Tuning a minibinder against a SnoaL-like polyketide cyclase

The surface this binder covers runs across several strands, a short helix and the neighbouring loops of a SnoaL-like polyketide cyclase from Pseudomonadota. Much of it is hydrophobic, with charged side chains scattered among the greasy ones. Every structure and every change in binding described here comes from computation, not measurement.

The target sequence: MSITRRATLALATAATTLSLFAGAAMAQDDYKEKIRIFYETFNQNDPALLDQIIAEDWVHIPAAPGEEPGREGFKTLIPGYAATFKDGNIKIEDIVQDGNKVAVRSTYTATQVGPFAGFPAKDRPFTIMTIDIHEFNEEGMVQTTWHLEDWLGGLFQMGAFEK

The starting binder, with 93 residues and three helices: HDRFDDDGDDIDLPALRQFFDQAVLQFPQFLDLIGRSDSPALRRLREFQILNVEGQIERLEEFLENGDPDAGIRSILEDLLQQLQQALARMRR

A model of the two together, with the target as the first chain:
Amino acid sequence: MSITRRATLALATAATTLSLFAGAAMAQDDYKEKIRIFYETFNQNDPALLDQIIAEDWVHIPAAPGEEPGREGFKTLIPGYAATFKDGNIKIEDIVQDGNKVAVRSTYTATQVGPFAGFPAKDRPFTIMTIDIHEFNEEGMVQTTWHLEDWLGGLFQMGAFEK
Amino acid sequence: HDRFDDDGDDIDLPALRQFFDQAVLQFPQFLDLIGRSDSPALRRLREFQILNVEGQIERLEEFLENGDPDAGIRSILEDLLQQLQQALARMRR
Repeated sequence: MSITRRATLALATAATTLSLFAGAAMAQDDYKEKIRIFYETFNQNDPALLDQIIAEDWVHIPAAPGEEPGREGFKTLIPGYAATFKDGNIKIEDIVQDGNKVAVRSTYTATQVGPFAGFPAKDRPFTIMTIDIHEFNEEGMVQTTWHLEDWLGGLFQMGAFEK
Repeated sequence: HDRFDDDGDDIDLPALRQFFDQAVLQFPQFLDLIGRSDSPALRRLREFQILNVEGQIERLEEFLENGDPDAGIRSILEDLLQQLQQALARMRR
């Protein structure tokens, strides 16, 4: 009985403290943890995960040719990446937070099975480095992402320039 | 309507040029973001990117010299090489 009552009081106190502490912790400590959702979007081919991490009016720099603005526009591209690159996986190698910005260096591994960058698929695996910089807004959502990928190295590995 | 007679490779040169033009146009903005921080970890990411661009330049130079690309691909890759060399010079400032 006393253990159950102490657990009930501790849960109520912990829930209140966790709500306040979790709110403050998520604003300060969880940007590095929270940004992982962005990469799970690609790894799980689940565009709906973007609702948890990027703002509705999110800015993607660069945008893909023909990408419609914002979160909903970017969601439409996620299935295309999965169709082009089989077994795609983004492995986070480094995460650095500086104020409201989080820089992520990753390794992207996949097999090209669809057309890409003007080249037909040769069904070859590739591995490239990527760097993203995410800027969080005051609501704790990513407002802007700048990104850079070693697609030239990827295209060589895919056999794009082989005759 | 003539069939393209290149050994079964259907290369979309306009798509390739657009792809690289778009990627390279973003280097100055990206470089400014990672180059302005006093953070040691962001400087480490800058160092990784410098090494990556150096590798891209080396690979591209070797291919342009020894790979004998078709004229259309050569033109696109020569433009990309120039842009990468400019980006590298900017990163080393």

The binder's first helix touches the target's loops around Pro65 and Phe119 and its strands around Ile133 and Trp146. The second reaches from target Val96 to Leu152 and Phe156, and the third meets target Leu152 and Phe161.

All mutations are in the binder. Each mutant is made from, and compared with, the parent sequence, meaning the best design so far.

1. What does Q22Y/R44W/L60N/L80N do to the starting design? Binder Gln22 rests on target Pro65, Arg44 forms a salt bridge with target Asp94, and both leucines touch target Leu152. The combination is predicted to be strongly deleterious. Tyr22 spreads over the target's Pro62 to Pro65 loop and His147, but the salt bridge disappears and both asparagines scarcely reach Leu152. Stripping the hydrophobic partners from that leucine may outweigh anything the tyrosine adds.

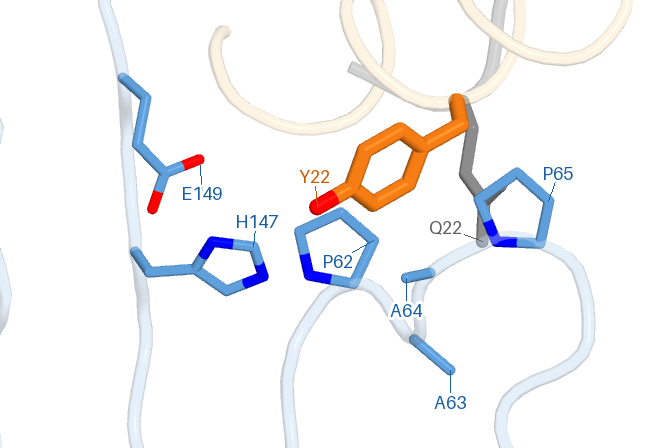
Q22Y beside target Pro62 to Pro65, His147 and Glu149, with the old side chain in gray, the new one in orange and target residues in blue. These views use one predicted model apiece and draw its polar contacts as dashes; a bond that most other predictions lack is treated as absent in the text.

2. How does L33A/I73T fare? Binder Leu33 lies against target Lys101, Ile133 and Trp146, while Ile73 meets target Phe161. This pair is predicted to be deleterious. Ala33 keeps Trp146 and hydrogen bonds to Lys101 through its backbone, but loses Ile133. Thr73 still touches Phe161. Both replacements offer less hydrophobic surface, a plausible source of the loss.

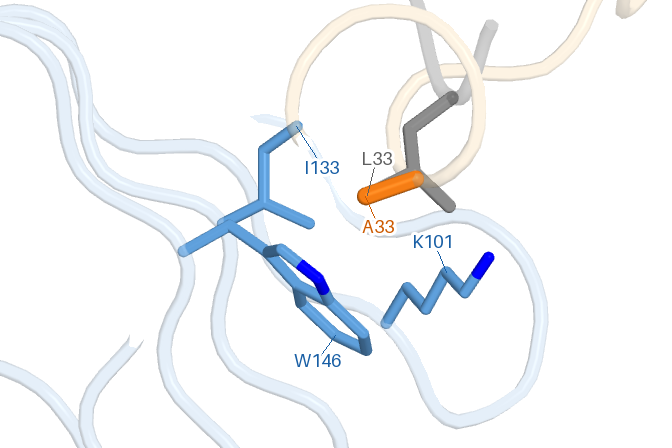
L33A with target Lys101, Ile133 and Trp146.

3. What about F27M/L33M/R59E/L80F? Binder Phe27 touches target Leu148, Leu33 sits by target Ile133, and Arg59 and Leu80 meet target Phe156 and Leu152, respectively. The mutant is predicted to be neutral and is not kept. Met27 only grazes Leu148, but the other three retain their partners. Methionine at 33 and phenylalanine at 80 appear to be adequate hydrophobic stand-ins for leucine.

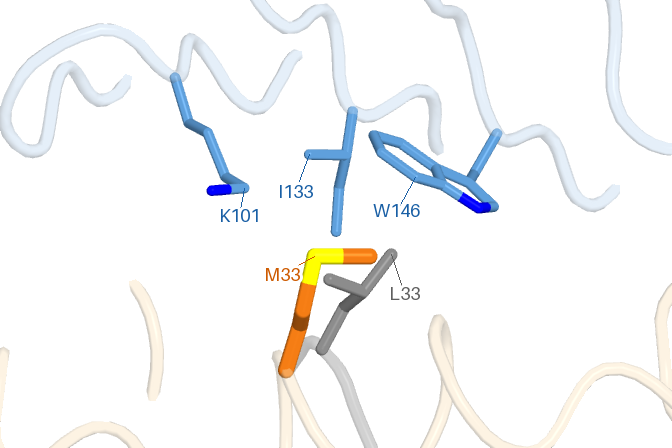
L33M against target Lys101, Ile133 and Trp146.

4. What follows from A15R/A41G/R59N/L60F? Binder Ala15 brushes target Ala117 and Gly118, while Ala41, Arg59 and Leu60 touch target Val96, Phe156 and Leu152, respectively. Together the mutations are predicted to be strongly deleterious. Arg15 settles on Ala117 and Phe60 adds Phe156, but Gly41 nearly loses Val96. The whole binder shifts, and its Asp12 loses a backbone hydrogen bond to target Gly118. Added bulk may displace the binder, and glycine may loosen its second helix.

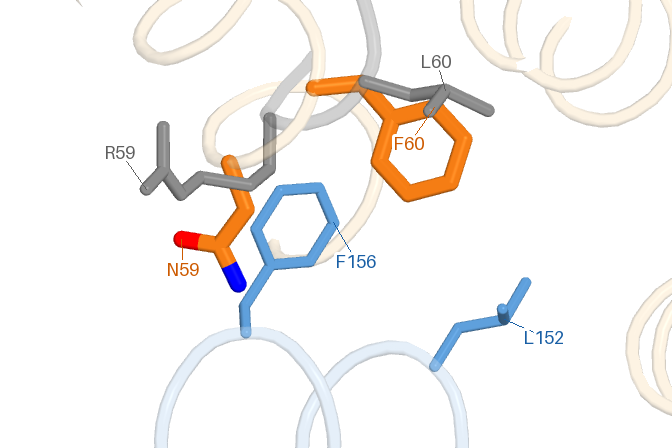
L60F and R59N beside target Leu152 and Phe156.

5. How does the first helix respond to L16A/Q22N? Binder Leu16 contacts target Phe119, and Gln22 contacts target Pro65. The pair is predicted to be beneficial, so this mutant becomes the parent sequence. Both shorter side chains keep their partners, and Asn22 adds a hydrogen bond to the backbone of target Ala63. Nearby, binder Gln26 gains one to target Glu149, although Arg44 loses its salt bridge to target Asp94. The new hydrogen bonds may explain the gain, but neither mutation is tested alone.

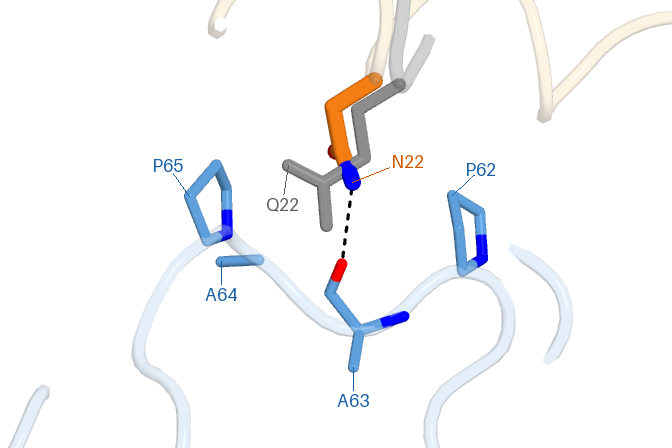
Q22N next to target Pro62, Ala63, Ala64 and Pro65.

6. What happens with I11V/A16E/D70R/L77Y? Binder Ile11 and Ala16 both touch target Phe119, Asp70 skims target Lys163, and Leu77 meets target Phe161. This set is predicted to be strongly deleterious. Tyr77 keeps Phe161 and Arg70 grazes Phe119, but Val11 has no lasting contact and binder Asp12 lets go of target Gly118. Glu16 also puts a charge against the Phe119 ring. A weakened hold on this target loop is a likely cause.

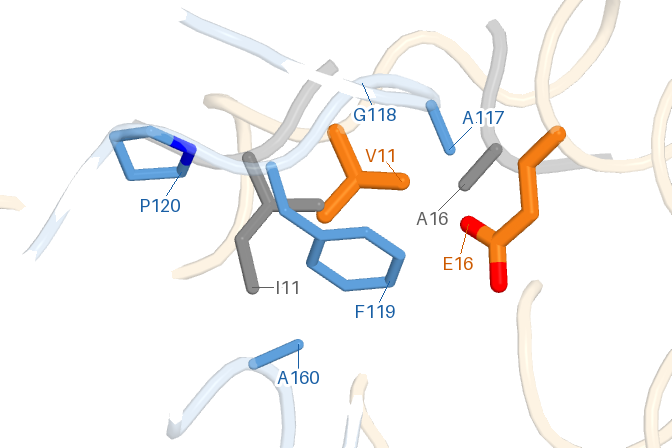
A16E and I11V near target Ala117 to Pro120 and Ala160.

7. Does it matter if glutamine and leucine trade places, as in Q26L/L45Q? Binder Gln26 hydrogen bonds to target His147 and Glu149 and touches target Pro62 and Leu148, while Leu45 rests on target Ile131. The exchange is predicted to be deleterious. Gln45 keeps Ile131 and bonds to target Asp94, but Leu26 touches only target Ile61 and Pro62, and binder Asn22 loses its grip on that loop. The first helix's lost hydrogen bonds probably count for more than the one gained.

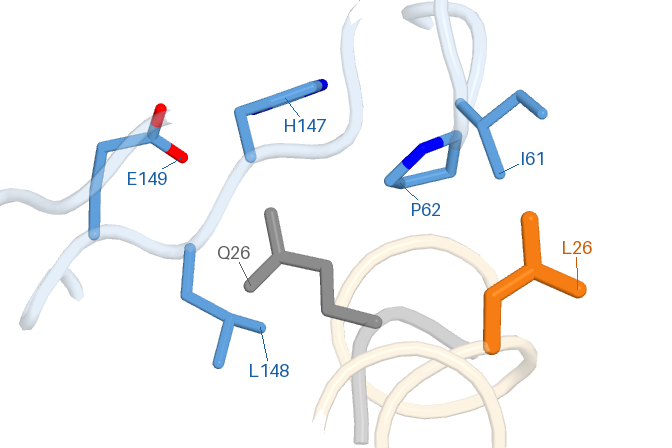
Q26L among target Ile61, Pro62 and His147 to Glu149.

8. What is the effect of F19M/Q26R/F30I/F48W? Besides Gln26 with its hydrogen bonds, this replaces three binder rings: Phe19 on target Phe116, Ala117 and Trp151, Phe30 on target Ile131, Ile133 and Leu148, and Phe48 on target Arg105 and Met129. The result is predicted to be strongly deleterious. Met19 trades Phe116 for target Leu155. Arg26, Ile30 and Trp48 are left with only target Pro62, Trp146 and Arg105, respectively. Poorer coverage of the target's strands may be responsible, along with the missing hydrogen bonds.

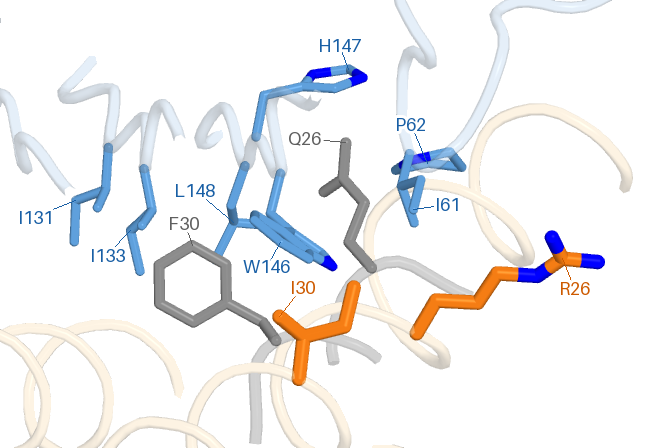
F30I and Q26R with target Pro62, Ile131, Ile133 and Trp146 to Leu148.

9. How does D70G/I73V compare? In the parent sequence, Asp70 makes only glancing contact with target Lys163, and Ile73 lies on target Phe119. These mutations are predicted to be neutral and are not carried forward. Gly70 remains at the margin, while Val73 moves to target Phe161. Exchanging one aromatic partner for another seems to be an even trade.

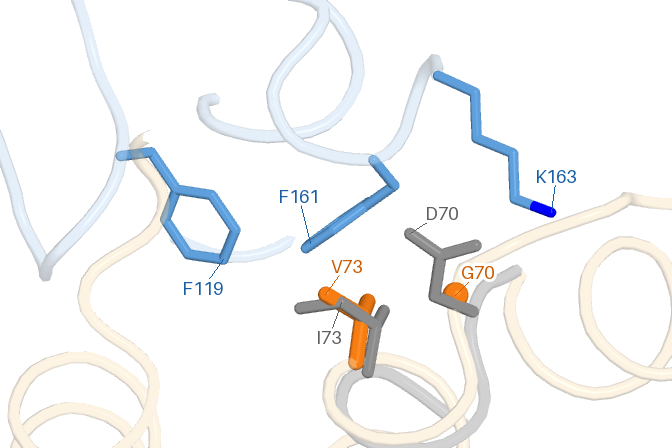
I73V and D70G near target Phe119, Phe161 and Lys163.

10. Where does D10A/N22Y/L42I/F63N lead? Binder Asp10 and Leu42 hardly touch the target, Asn22 bonds to target Ala63, and binder Phe63 sits against target Phe156 and Phe161. The mutant is predicted to be deleterious. Ala10 and Ile42 stay peripheral, Tyr22 covers more of the target loop but forfeits the hydrogen bond, and Asn63 loses Phe161. Either loss could matter, and again the tyrosine's broad contact comes with no overall gain.

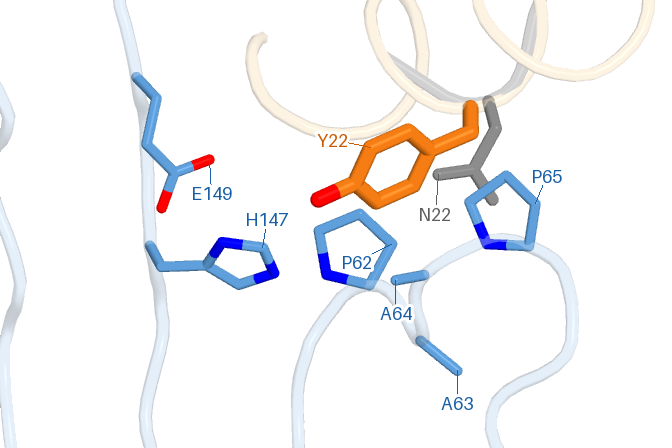
N22Y beside target Pro62 to Pro65, His147 and Glu149.

11. What comes of F19L/Q49E/R59Q/I73M? Binder Phe19 nestles among target Phe116, Ala117 and Trp151, while Gln49, Arg59 and Ile73 touch target Leu148, Phe156 and Phe119, respectively. The change is predicted to be neutral, and the parent sequence stands. All four replacements keep those partners, and Met73 adds target Phe161. This suggests that position 19 can manage with a hydrophobic side chain that is not aromatic.

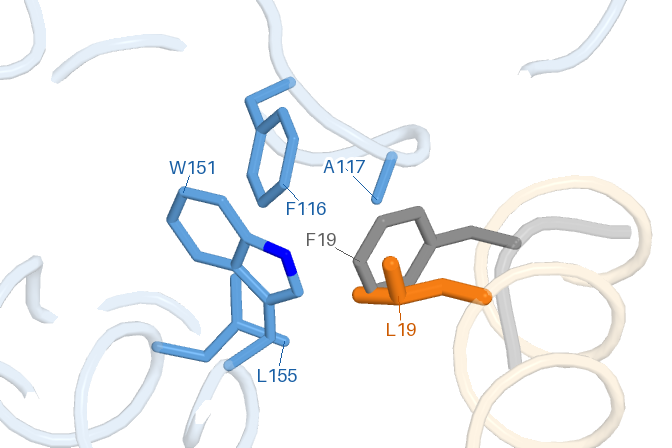
F19L among target Phe116, Ala117, Trp151 and Leu155.

12. How does the interface take Q26T/L80G? Binder Gln26 bonds to target His147 and Glu149, and Leu80 leans on target Leu152. The two together are predicted to be deleterious. Thr26 retains only target Pro62, and Gly80 makes no stable contact. Threonine is probably too short to reach the old partners, while glycine removes a hydrophobic side chain and tends to destabilize helices.

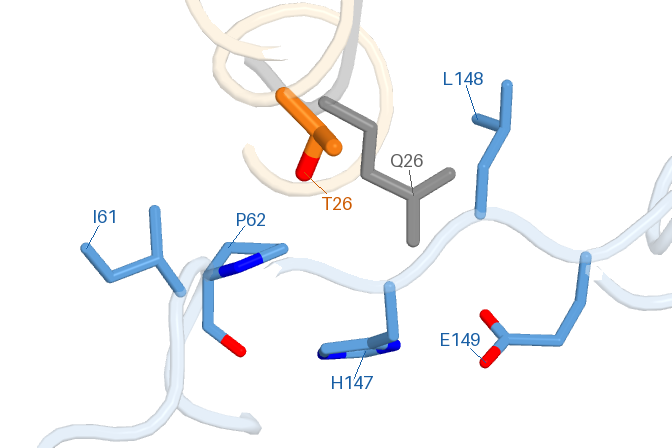
Q26T with target Ile61, Pro62 and His147 to Glu149.

13. What does A41P/N52P/Q56M/F63L do to the second helix? Binder Ala41 touches target Val96, Asn52 brushes target Met129, Gln56 meets target Leu152, and Phe63 contacts target Phe156 and Phe161. This combination is predicted to be deleterious. Every one of those partners remains, and Met56 adds target Asp150, so the contacts do not explain the result. Two prolines, which cannot donate backbone hydrogen bonds, may strain the helix.

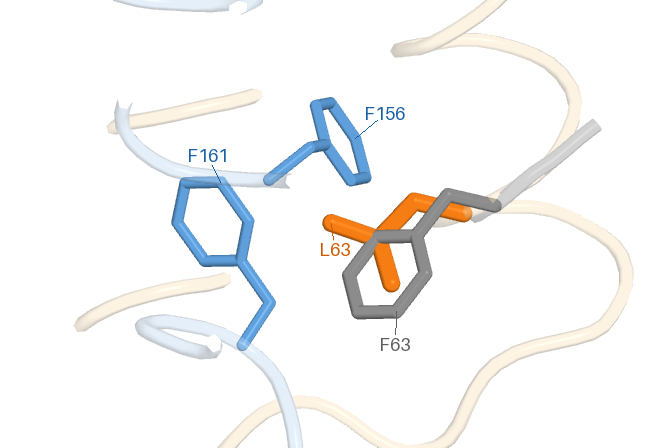
F63L against target Phe156 and Phe161.

14. Does I57V/I76L make a difference? Neither binder isoleucine has a persistent contact with the target. The mutant is predicted to be neutral and is set aside. Val57 stays clear of the target and Leu76 just grazes its Phe119. These conservative swaps probably lie too far from the main interface to matter much.

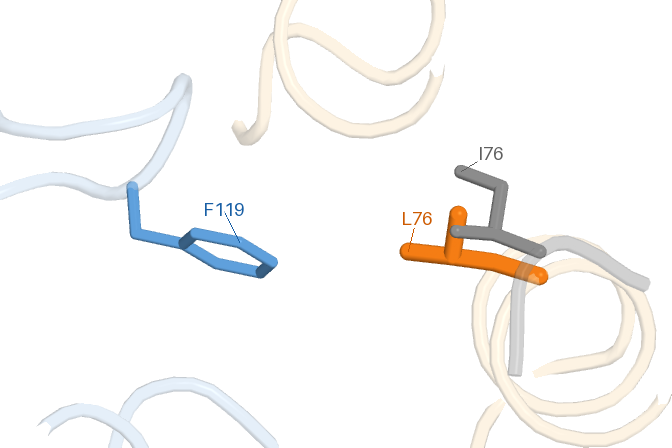
I76L near target Phe119.

15. And D10G/L33H/F63H/I73V? Binder Asp10 skims target Gly118 and Pro120, and Leu33 touches target Lys101, Ile133 and Trp146. Binder Phe63 meets target Phe156 and Phe161, and Ile73 meets target Phe119. The set is predicted to be beneficial and gives the new parent sequence. His33 keeps Ile133 and Trp146 while hydrogen bonding to Lys101, and His63 keeps both phenylalanines while bonding to the Phe161 backbone. Gly10 stays peripheral, and Val73 moves to Phe161. Histidine may suit both sites because its ring can pack and hydrogen bond at once, though no single mutation can be given the credit.

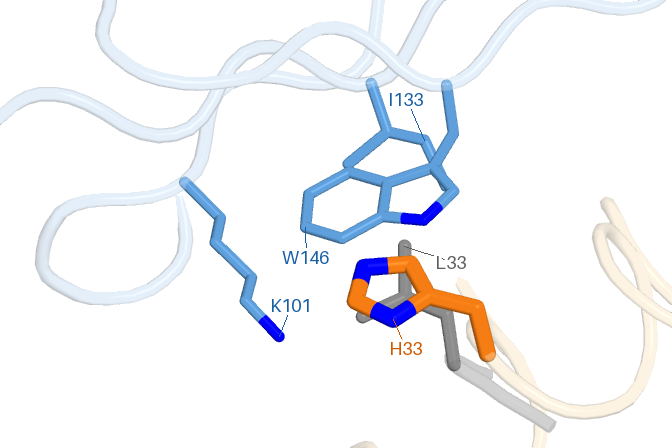
L33H with target Lys101, Ile133 and Trp146.

16. What does G8N/Q56H bring? Binder Gly8 has no regular target partner, whereas Gln56 now hydrogen bonds to target Asp150 and touches target Leu152. The pair is predicted to be deleterious. Asn8 stays off the interface and His56 preserves both contacts, but binder His63 loses its bond to target Phe161, and binder Phe19 loses target Leu155. The cost may therefore be indirect, arising from small adjustments elsewhere.

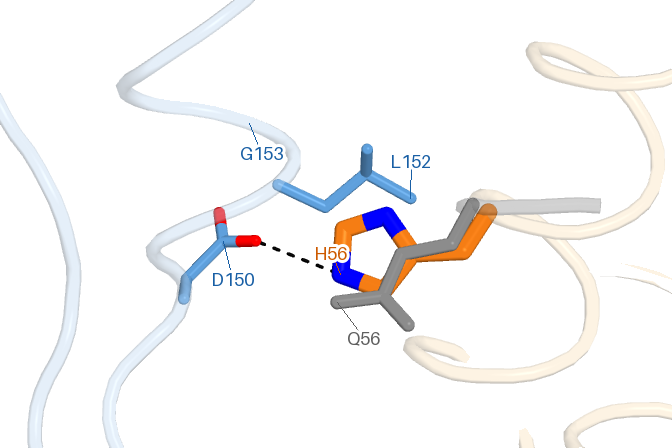
Q56H beside target Asp150, Leu152 and Gly153.

17. How does D9P/L25A turn out? Binder Asp9 lightly touches target Pro120, and Leu25 has no consistent contact in this parent sequence. The mutant is predicted to be deleterious. Neither new residue engages the target, so the contacts offer little explanation. Proline might restrict the binder loop, or alanine might weaken the binder's own packing.

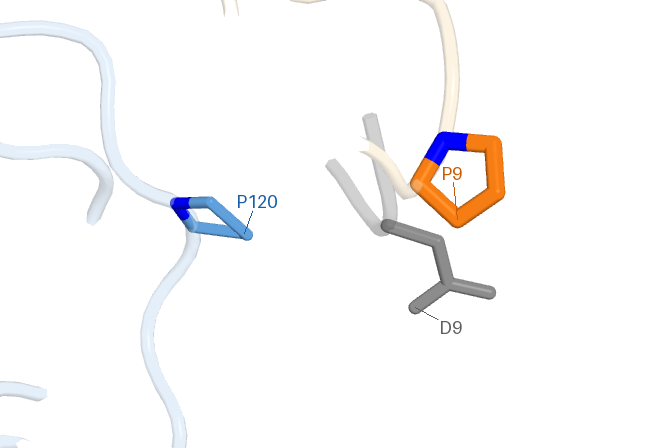
D9P near target Pro120.

The best design overall is mutant 15, which carries D10G/L16A/Q22N/L33H/F63H/I73V relative to the start. It is predicted to bind better than the starting design, and its interface is modelled with confidence.

Its sequence: HDRFDDDGDGIDLPAARQFFDNAVLQFPQFLDHIGRSDSPALRRLREFQILNVEGQIERLEEHLENGDPDAGVRSILEDLLQQLQQALARMRR

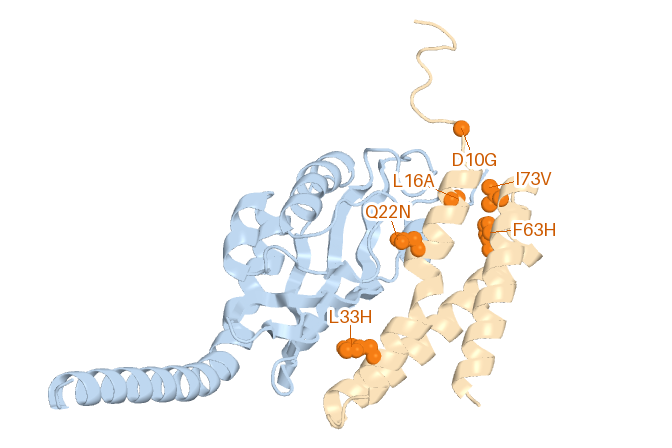
The final complex, with the target in pale blue, the binder in pale orange and side chains that differ from the start as orange spheres.

What does this target want from a binder? The predictions favor broad hydrophobic coverage. Binder Phe30 spans the target's strands at Ile131, Ile133 and Trp146 to Leu148, and binder Phe19 sits by target Phe116 and Trp151. Binder Leu60 and Leu80 cover target Leu152, while Val73 and Leu77 meet target Phe161. Leucine at 19 and phenylalanine at 80 also seem tolerated. Binder Ile11 and Ala16 hold target Phe119, beside the backbone bond from binder Asp12 to target Gly118.

Around that core, the predictions favor side chains that both pack and hydrogen bond: asparagine at binder position 22, histidine at 33 and 63, and glutamine at 56. Glutamine also looks worth keeping at 26, since every mutant replacing it fares worse, although its only clear contact in the final model is target Pro62.

Because the mutations come in groups, the warnings are inferences. The predictions disfavor asparagine or glycine in place of the leucines facing target Leu152, a charge at binder position 16, tyrosine at 22, side chains at 30 or 33 that fall short of target Ile133, and proline or glycine within the binder's helices.